Client: The target is a D-Ala-D-Ala carboxypeptidase family metallohydrolase from Fusobacterium, and the binder is a nanobody.

Target sequence: MKKSYFTVEEISRSEMANKSNIKNIPNRLELHNIETITIPQMNIIREFLGVPIIVNSGYRCKELNRKVGGVYNSKHLEGLAVDGIPKGLNLRECWNKLRDSKYASLLDQCILYEKRGFIHFGFTVGIPRQQFFEK

Starting nanobody sequence: QVQLQESGGGLVQAGGSLRLSCAASGTSSSISNMGWYRQAPGKQREWVAGIGYLGNTEYADFVKGRFTISRDNAKNTVFLQMNSLKPEDTAVYYCNRMRGGRPDPGSPWGKGTQVTVSS

Structure prediction before any mutation:
């Protein structure tokens, strides 16, 4: 069995939280989402893309989400989202490759932030919507 | 292209059970999110239950607690175990690929399997 490419620590890491003295620690339900949904699905996506994905932002507690201007119902609050930067492939090409593959079925929302330089990988405890769009 | 074949329907008395199967063939069927739908004569097709690629499930309120959706990804097969059947469950049952509780656009419907529940 292959090792995980992502850890709870990596998903929860935030420079903004450190600078703002915010404790960005998932509760039991949020941790469950990270371990059973987000990390396993990110591992599949990472394998498919074939390049490292640097986690720019993962889990956000409510205080951190407010600080970074996140919406009140952000999937980051539930531990069900990762903003990531693929290394070694063009960002739009990664987004297109994922959208056009069978692995699109893993994603509730997959948002290309081309000018900001990352992809938002959104997951769900329900049935994924497979929504691919740009912002 | 995905081809879908429903089976396992039949005539059963109220309170009885049936197990429906949906065999999927063709490209990429093994990782699709799947759902069961039903259509009674003169009514619109309605969603019954769904199951995600990783096995997470959702149910319509009118069947919650009586029906169980499951899948065997190695066989590209989805199942609907129907218990405590009522005459109101009489319909043709279909499976299809789904997105967020809705049929995947462009995914063709199969022939369905008739379920008839007598009182």
């Amino acid at each position: 069995m292959k090792k995980s490419y992502f850890t709870v620590e990596e998903i929860s890491r935030s420079e903004m939280a450190n600078k703002s003295n915010i404790k960005n620690i998932p509760n039991r339900l949020e941790l469950h989402n990270i371990e059973t949904i987000t990390i396993p699905q990110m591992n599949i996506i990472r394998e498919f893309l074939g390049v490292p994905i640097i986690v720019n932002s993962g889990y956000r507690c409510k205080e951190l989400n407010r600080k970074v201007g996140g919406v009140y119902n952000s999937k980051h609050l539930e531990g069900l989202a990762v903003d990531g930067i693929p290394k070694g492939l063009n960002l739009r090409e990664c987004w297109n490759k994922l959208r056009d593959s069978k692995y699109a079925s893993l994603l509730d929302q997959c948002i290309l932030y081309e000018k900001r330089g990352f992809i938002h990988f959104g997951f769900t405890v329900g049935i994924p919507r497979q929504q691919f769009f740009e912002k | 292209q995905v081809q879908l074949q429903e089976s396992g329907g039949g005539l059963v008395q109220a309170g009885g059970s049936l197990r429906l199967s949906c065999a999927a063939s063709g490209t990429s069927s093994s990782i699709s999110n799947m759902g069961w739908y039903r259509q009674a004569p003169g009514k619109q097709r309605e969603w019954v239950a769904g199951i995600g690629y990783l096995g997470n499930t959702e149910y319509a309120d009118f069947v919650k607690g009586r029906f169980t959706i499951s899948r065997d990804n190695a066989k590209n097969t989805v199942f609907l175990q129907m218990n405590s059947l009522k005459p109101e469950d009489t319909a043709v049952y279909y499976c299809n690929r789904m997105r967020g509780g809705r049929p995947d656009p462009g995914s063709p419907w199969g022939k369905g399997t008739q379920v008839t529940v007598s009182s």

Every structure and every change in binding discussed here is a computed prediction, not a measurement. Numbering runs sequentially along each chain. The first variant has two replacements in CDR2, Ile51 to Leu and Asn56 to Ser. How does it compare with the starting design?

Consultant: The modelled interaction gets much weaker, so the starting design remains the parent. In it, the binder's Asn56 side chain hydrogen-bonds to the backbone of the target's Val125 and Gly126, in a loop, while Ile51 only grazes Ile127. The variant has no reliable predicted placement, so its own contacts can't be read. Ser is polar too but shorter than Asn, and may not reach as well. The two replacements aren't separated.

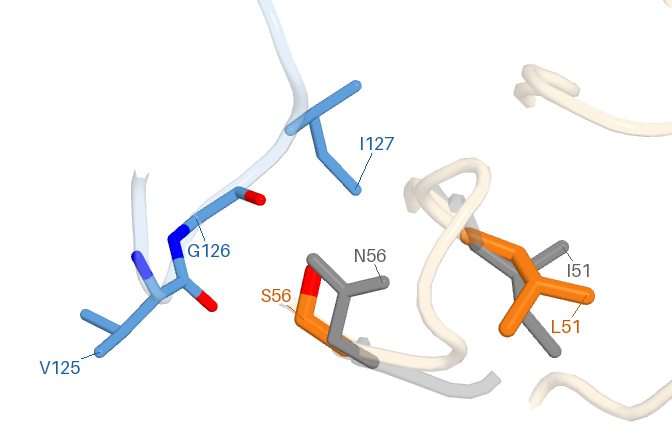
Asn56 to Ser and Ile51 to Leu, with the variant laid onto the earlier design's pose: old side chains gray, new ones orange, and the target's Val125, Gly126 and Ile127 blue. Throughout, dashed lines are the polar contacts of just the one model drawn; a bond that most other predictions lack is treated as absent in the text.

Client: Next come Ser28 to Val in CDR1 and Tyr53 to Met in CDR2. What do they do together?

Consultant: Predicted affinity rises, and both replacements carry forward into a new parent. Tyr53 rests against the target's Leu106, on a helix; Met53 covers Ser105 as well. Binder Glu58 also comes to lie against Gly126. Position 28 goes from a slight touch on Lys102 to no lasting contact. A likely reason is that Met's flexible, nonpolar side chain suits the surface around Leu106, though the pair was only tried together.

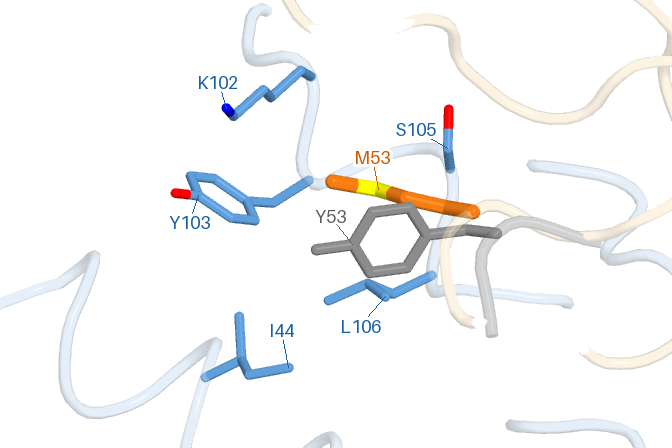
Tyr53 to Met, shown with the target's Ile44, Lys102, Tyr103, Ser105 and Leu106.

Client: What about Asn33 to Gly in CDR1 with Gly50 to Asn in CDR2?

Consultant: This variant is predicted to impair binding severely, and the parent stays. There, the Asn33 side chain hydrogen-bonds to the backbone of the target's Ser105 and to Gln130, and also lies against Ile127. Gly50 makes only marginal contact with Ile127. The model finds no trustworthy pose for the variant. Gly has no side chain to replace Asn's hydrogen bonds, which probably matters, but Asn50 could also share the blame.

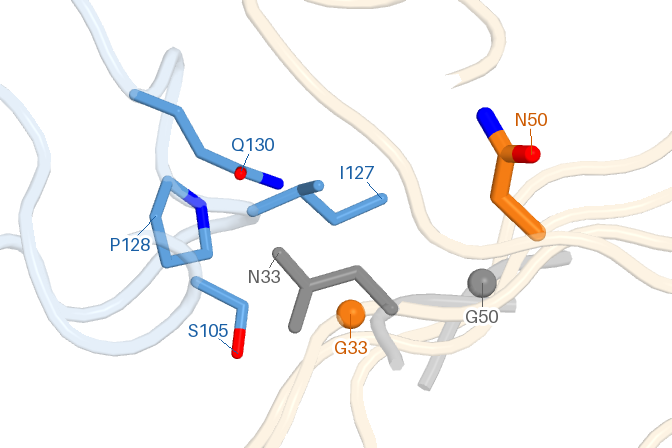
Asn33 to Gly and Gly50 to Asn, shown with the target's Ser105, Ile127, Pro128 and Gln130.

Client: And Ser32 to Gly with Asn33 to Thr, both in CDR1?

Consultant: Again the modelled interface deteriorates sharply, and neither replacement is kept. Ser32 has only a faint contact with the target's Ser105, whereas Asn33 holds the two hydrogen bonds just described. No dependable arrangement emerges for the variant, so what Thr33 does here is unknown. Thr is polar but shorter than Asn, so it may not maintain both bonds. Gly32's share can't be told apart.

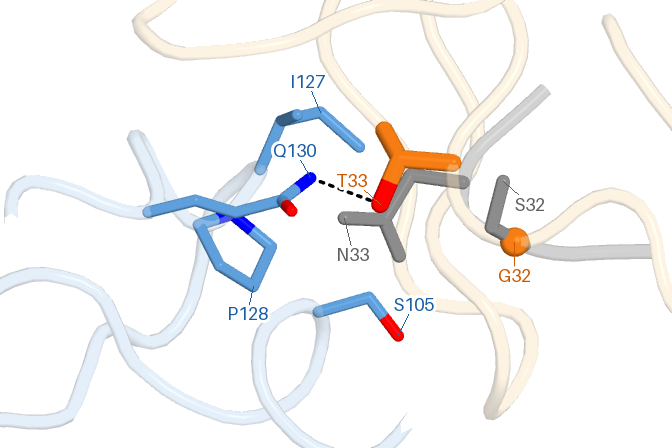
Asn33 to Thr and Ser32 to Gly, shown with the target's Ser105, Ile127, Pro128 and Gln130.

Client: Consider a single replacement in CDR3, Gly100 to Thr.

Consultant: Predicted affinity falls, and Gly100 stays in the parent. Its backbone hydrogen-bonds to the backbone of the target's Pro128. Thr100 loses that bond and lies against Arg129 and Gln131 instead. Elsewhere, Glu58 gains a hydrogen bond to the backbone of Ile127, but Leu54 leaves Ile44 and Asn56 loses its bond to the backbone of Val125. The added bulk of Thr probably disturbs a close backbone approach.

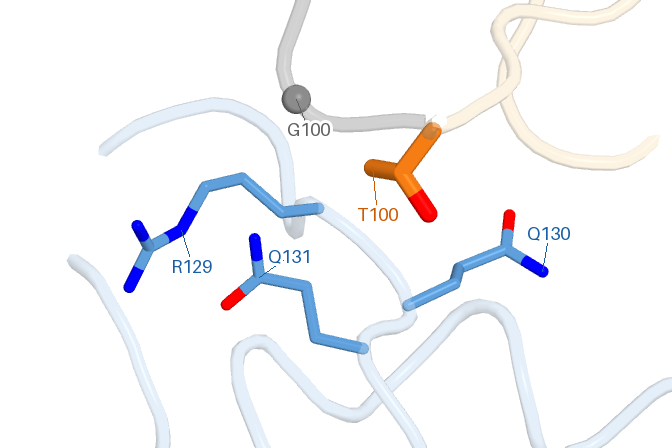
Gly100 to Thr, with the old binder laid onto the new pose, beside the target's Arg129, Gln130 and Gln131.

Client: Then Ser32 to Phe in CDR1 and Arg99 to Leu in CDR3?

Consultant: The modelled interaction becomes far weaker, so the parent is unchanged. In that parent, Arg99 lies along the target's Gln130, and Ser32 scarcely meets Ser105. The variant can't be placed with confidence. Leu is shorter and nonpolar, which probably makes it a poorer neighbor for polar Gln130. Phe32 is much bulkier than Ser, however, and the two effects aren't resolved.

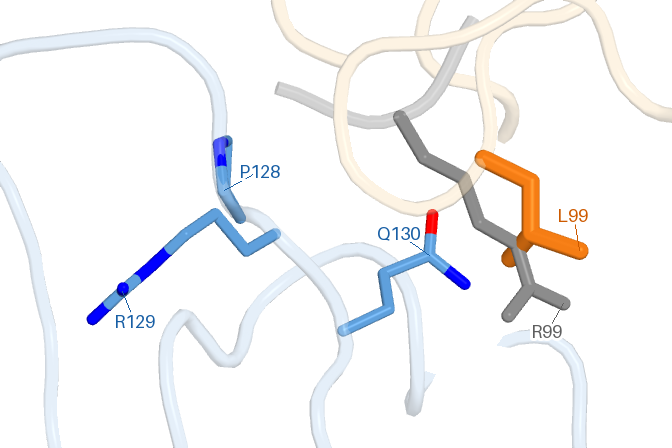
Arg99 to Leu, shown with the target's Pro128, Arg129 and Gln130.

Client: Suppose Arg99 to Leu is paired with Asn56 to Leu in CDR2 instead.

Consultant: That pairing is also predicted to impair binding by a wide margin, and the parent keeps both original residues. It gives up Asn56, which hydrogen-bonds to the backbone of the target's Val125 and Gly126, and Arg99, which contacts Gln130. No firm binding pose is predicted. Leu's side chain can't hydrogen-bond, a plausible cost at position 56, but either replacement could be responsible.

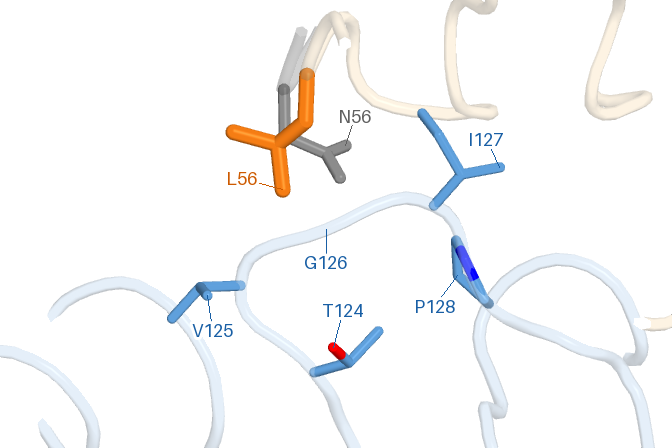
Asn56 to Leu, shown with the target's Thr124, Val125, Gly126, Ile127 and Pro128.

Client: How does Asn33 to Pro do by itself?

Consultant: Predicted affinity drops steeply, and Asn33 stays. Because this is a lone replacement, the loss belongs to position 33. Asn33 bonds to the backbone of the target's Ser105 and to Gln130, and touches Ile127; the variant's placement is too uncertain to show what Pro33 does instead. Pro has a nonpolar side chain that can't form those hydrogen bonds, the likeliest reason for the fall.

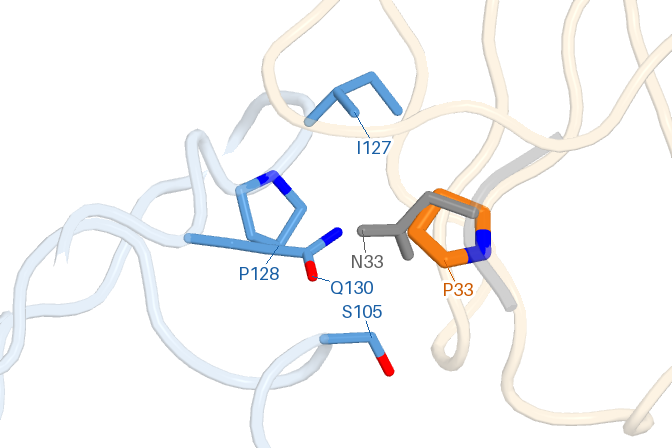
Asn33 to Pro, shown with the target's Ser105, Ile127, Pro128 and Gln130.

Client: Now Met98 to Ile, in CDR3.

Consultant: The modelled interface improves, and Ile98 joins the parent. Both side chains lie against the target's Ile127, so the main local contact survives. Asn56 loses its hydrogen bond to the backbone of Val125 while keeping the one to Gly126. That loss would not suggest a gain, so the contacts leave the improvement unexplained. Still, the credit goes to this replacement, since nothing else changes in the sequence.

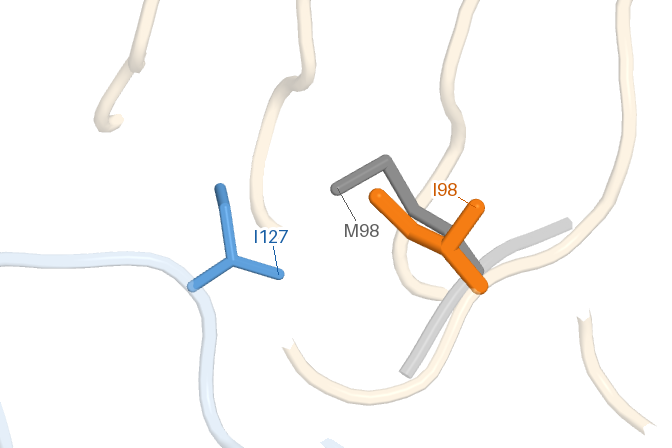
Met98 to Ile, shown with the target's Ile127.

Client: Also in CDR3, what happens with Gly101 to Arg?

Consultant: This is predicted to improve binding, and Arg101 becomes part of the parent. Neither Gly101 nor Arg101 has a lasting contact with the target. The visible changes are at Glu58, whose side chain gains a hydrogen bond to the backbone of the target's Ile127 but no longer lies against Gly126. How Arg101 would bring that about isn't evident from the contacts.

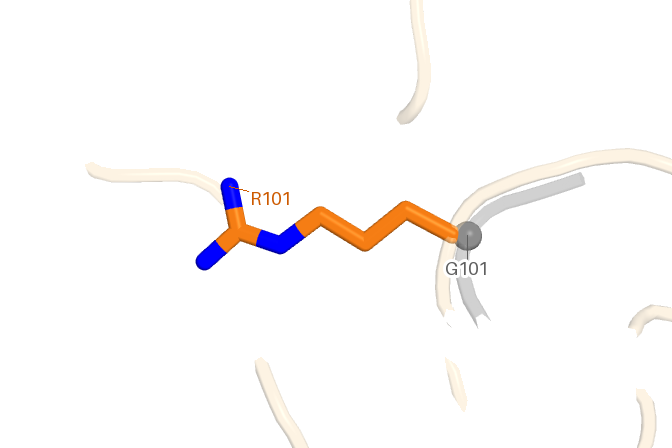
Gly101 to Arg, with no target residue close enough to be drawn.

Client: Further along CDR3, how about Gly106 to Asn?

Consultant: Predicted affinity is essentially unchanged, and the replacement isn't carried forward. Neither Gly106 nor Asn106 keeps any steady contact with the target. Being away from the interface probably explains why the change matters so little.

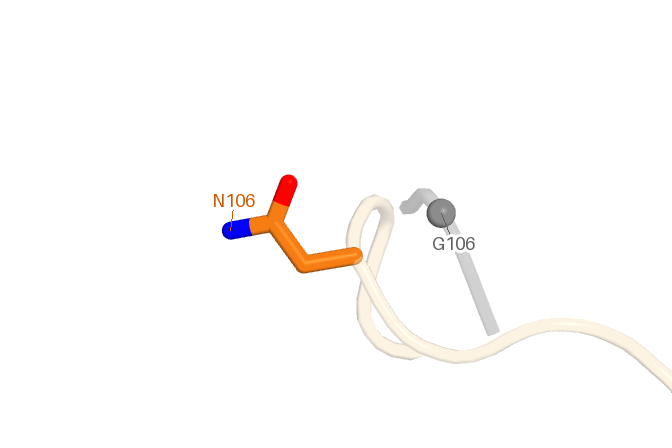
Gly106 to Asn, with no target residue close enough to be drawn.

Client: What if Asn33 to Thr is combined with Asn56 to Phe?

Consultant: The modelled interaction weakens greatly, and the parent holds. This time the contacts are readable. Thr33 still touches the target's Ile127 and hydrogen-bonds to Gln130, but loses the bond to the backbone of Ser105. Phe56 gives up Asn56's bond to the backbone of Gly126 and lies against Ile37 and Val125. Met53 also leaves Ser105, and Glu58 loses its bond to the backbone of Ile127. The new nonpolar contacts probably don't repay the lost hydrogen bonds; how the cost divides between the replacements is unknown.

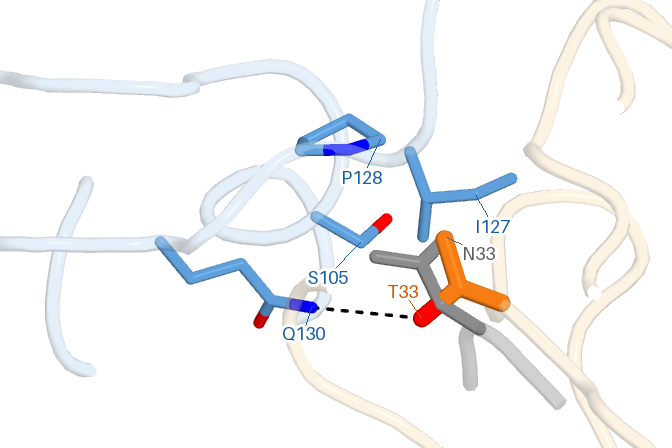
Asn33 to Thr, shown with the target's Ser105, Ile127, Pro128 and Gln130.

Client: And Gly50 to Ala in CDR2 with Gly100 to Asp in CDR3?

Consultant: The modelled interface deteriorates, so both Gly residues stay. Ala50 gains contact with the target's Ile127. Asp100 moves the backbone hydrogen bond from Pro128 to Arg129, and both bonds to and touches Gln131. Meanwhile Ile98 leaves Ile127, Arg99 leaves Arg129, and Arg101 is drawn up against Arg129. Two positive charges that close probably repel, which may contribute to the loss. The replacements aren't isolated from each other.

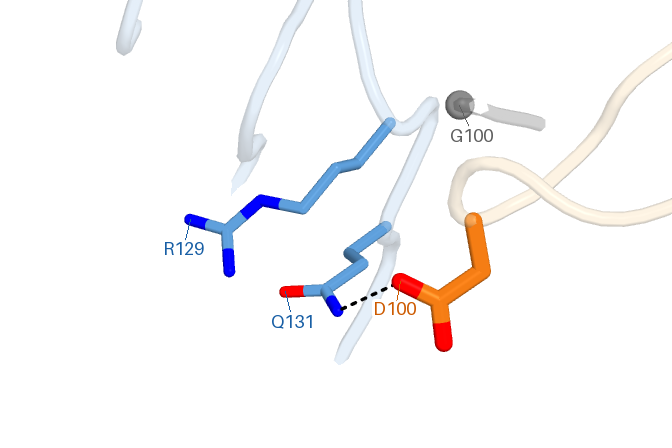
Gly100 to Asp, with the old binder laid onto the new pose, beside the target's Arg129 and Gln131.

Client: Next, Ile31 to Gly in CDR1 with Ile98 to Ala in CDR3.

Consultant: Predicted affinity rises, and both replacements enter the parent. Ile31 lies against the target's Lys102; Gly31 gives that up, and its backbone hydrogen-bonds to Ser105. Ala98 trades Ile98's contact with Ile127 for a faint one with Gln130. Nonpolar Ile may be a mediocre partner for charged Lys102, but the contacts don't fully explain the gain, nor show which replacement earns it.

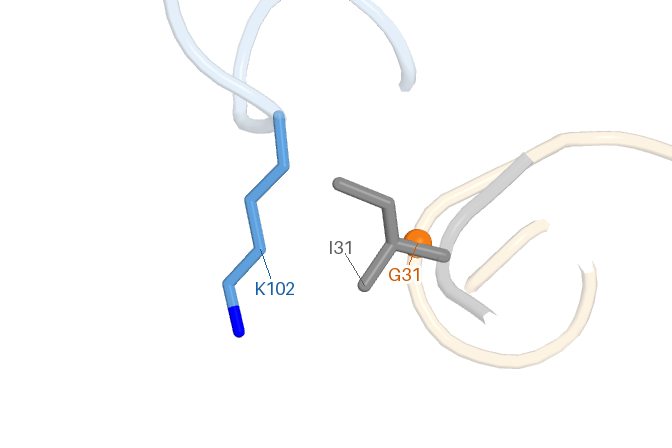
Ile31 to Gly, shown with the target's Lys102.

Client: What about Gly31 back to Ile, together with Met53 to Phe?

Consultant: The modelled interaction gets weaker, and the parent keeps Gly31 and Met53. Ile31 recovers its contact with the target's Lys102 and still has the backbone bond to Ser105. Phe53, however, touches only Leu106, where Met53 also reaches Lys102, Tyr103 and Ser105. Asn33 gains contact with Pro128, and Asn56 regains its bond to the backbone of Val125, without offsetting the loss. The stiff aromatic ring probably spreads over this surface less well than flexible Met, though Ile31 may also contribute.

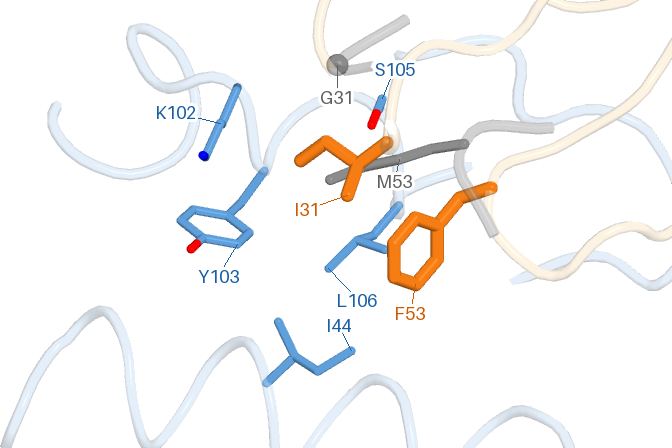
Met53 to Phe and Gly31 to Ile, shown with the target's Ile44, Lys102, Tyr103, Ser105 and Leu106.

Client: Which design is the overall best, then?

Consultant: It is the parent with Val28, Gly31, Met53, Ala98 and Arg101. Its predicted affinity is far above that of the starting design, and its modelled pose is confident.

Final nanobody sequence: QVQLQESGGGLVQAGGSLRLSCAASGTVSSGSNMGWYRQAPGKQREWVAGIGMLGNTEYADFVKGRFTISRDNAKNTVFLQMNSLKPEDTAVYYCNRARGRRPDPGSPWGKGTQVTVSS

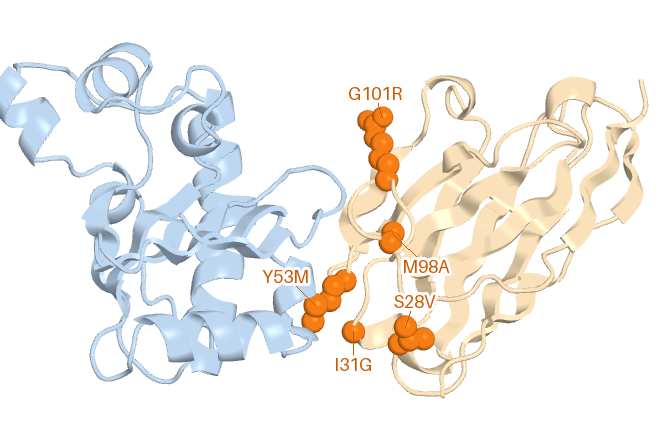
The whole final complex, with the target pale blue, the binder pale orange, and the side chains that differ from the start as orange spheres.

Client: What does this target want from a binder?

Consultant: The predictions favor polar side chains facing the target's 125 to 130 loop, and flexible nonpolar ones over its helices.

At position 33, they favor Asn, which bonds to the backbone of Ser105 and to Gln130. Gly, Thr and Pro all accompany large losses, and Pro does so alone. Asn is also favored at 56, for its bond to the backbone of Gly126; Ser, Leu and Phe all fare much worse there, but always beside another replacement.

Over the helices, Met53 looks better than Tyr or Phe, though neither comparison is isolated. Leu54 covers Gln41, Ile44 and Leu106, and Glu58 bonds to the backbone of Ile127; both seem worth keeping, but neither has been varied.

In CDR3, Arg99 lies along Arg129 and Gln130, and both variants with Leu there lose heavily, each with a second replacement. Gly100 suits the backbone bond to Pro128: Thr alone is worse, and so is Asp alongside Ala50. Smaller side chains seem welcome at 98, where Ile improves on Met alone and Ala does well alongside Gly31. Gly31 itself is favored only as part of a pair. Arg101 helps without touching the target, for reasons that remain unclear, and position 106 tolerates Asn.

What to avoid is losing the hydrogen bonds from 33 and 56, adding bulk at 100, or letting a binder Arg crowd Arg129. Changes at 32, 50 and 51 appear only in losing pairs, so their own effects remain open.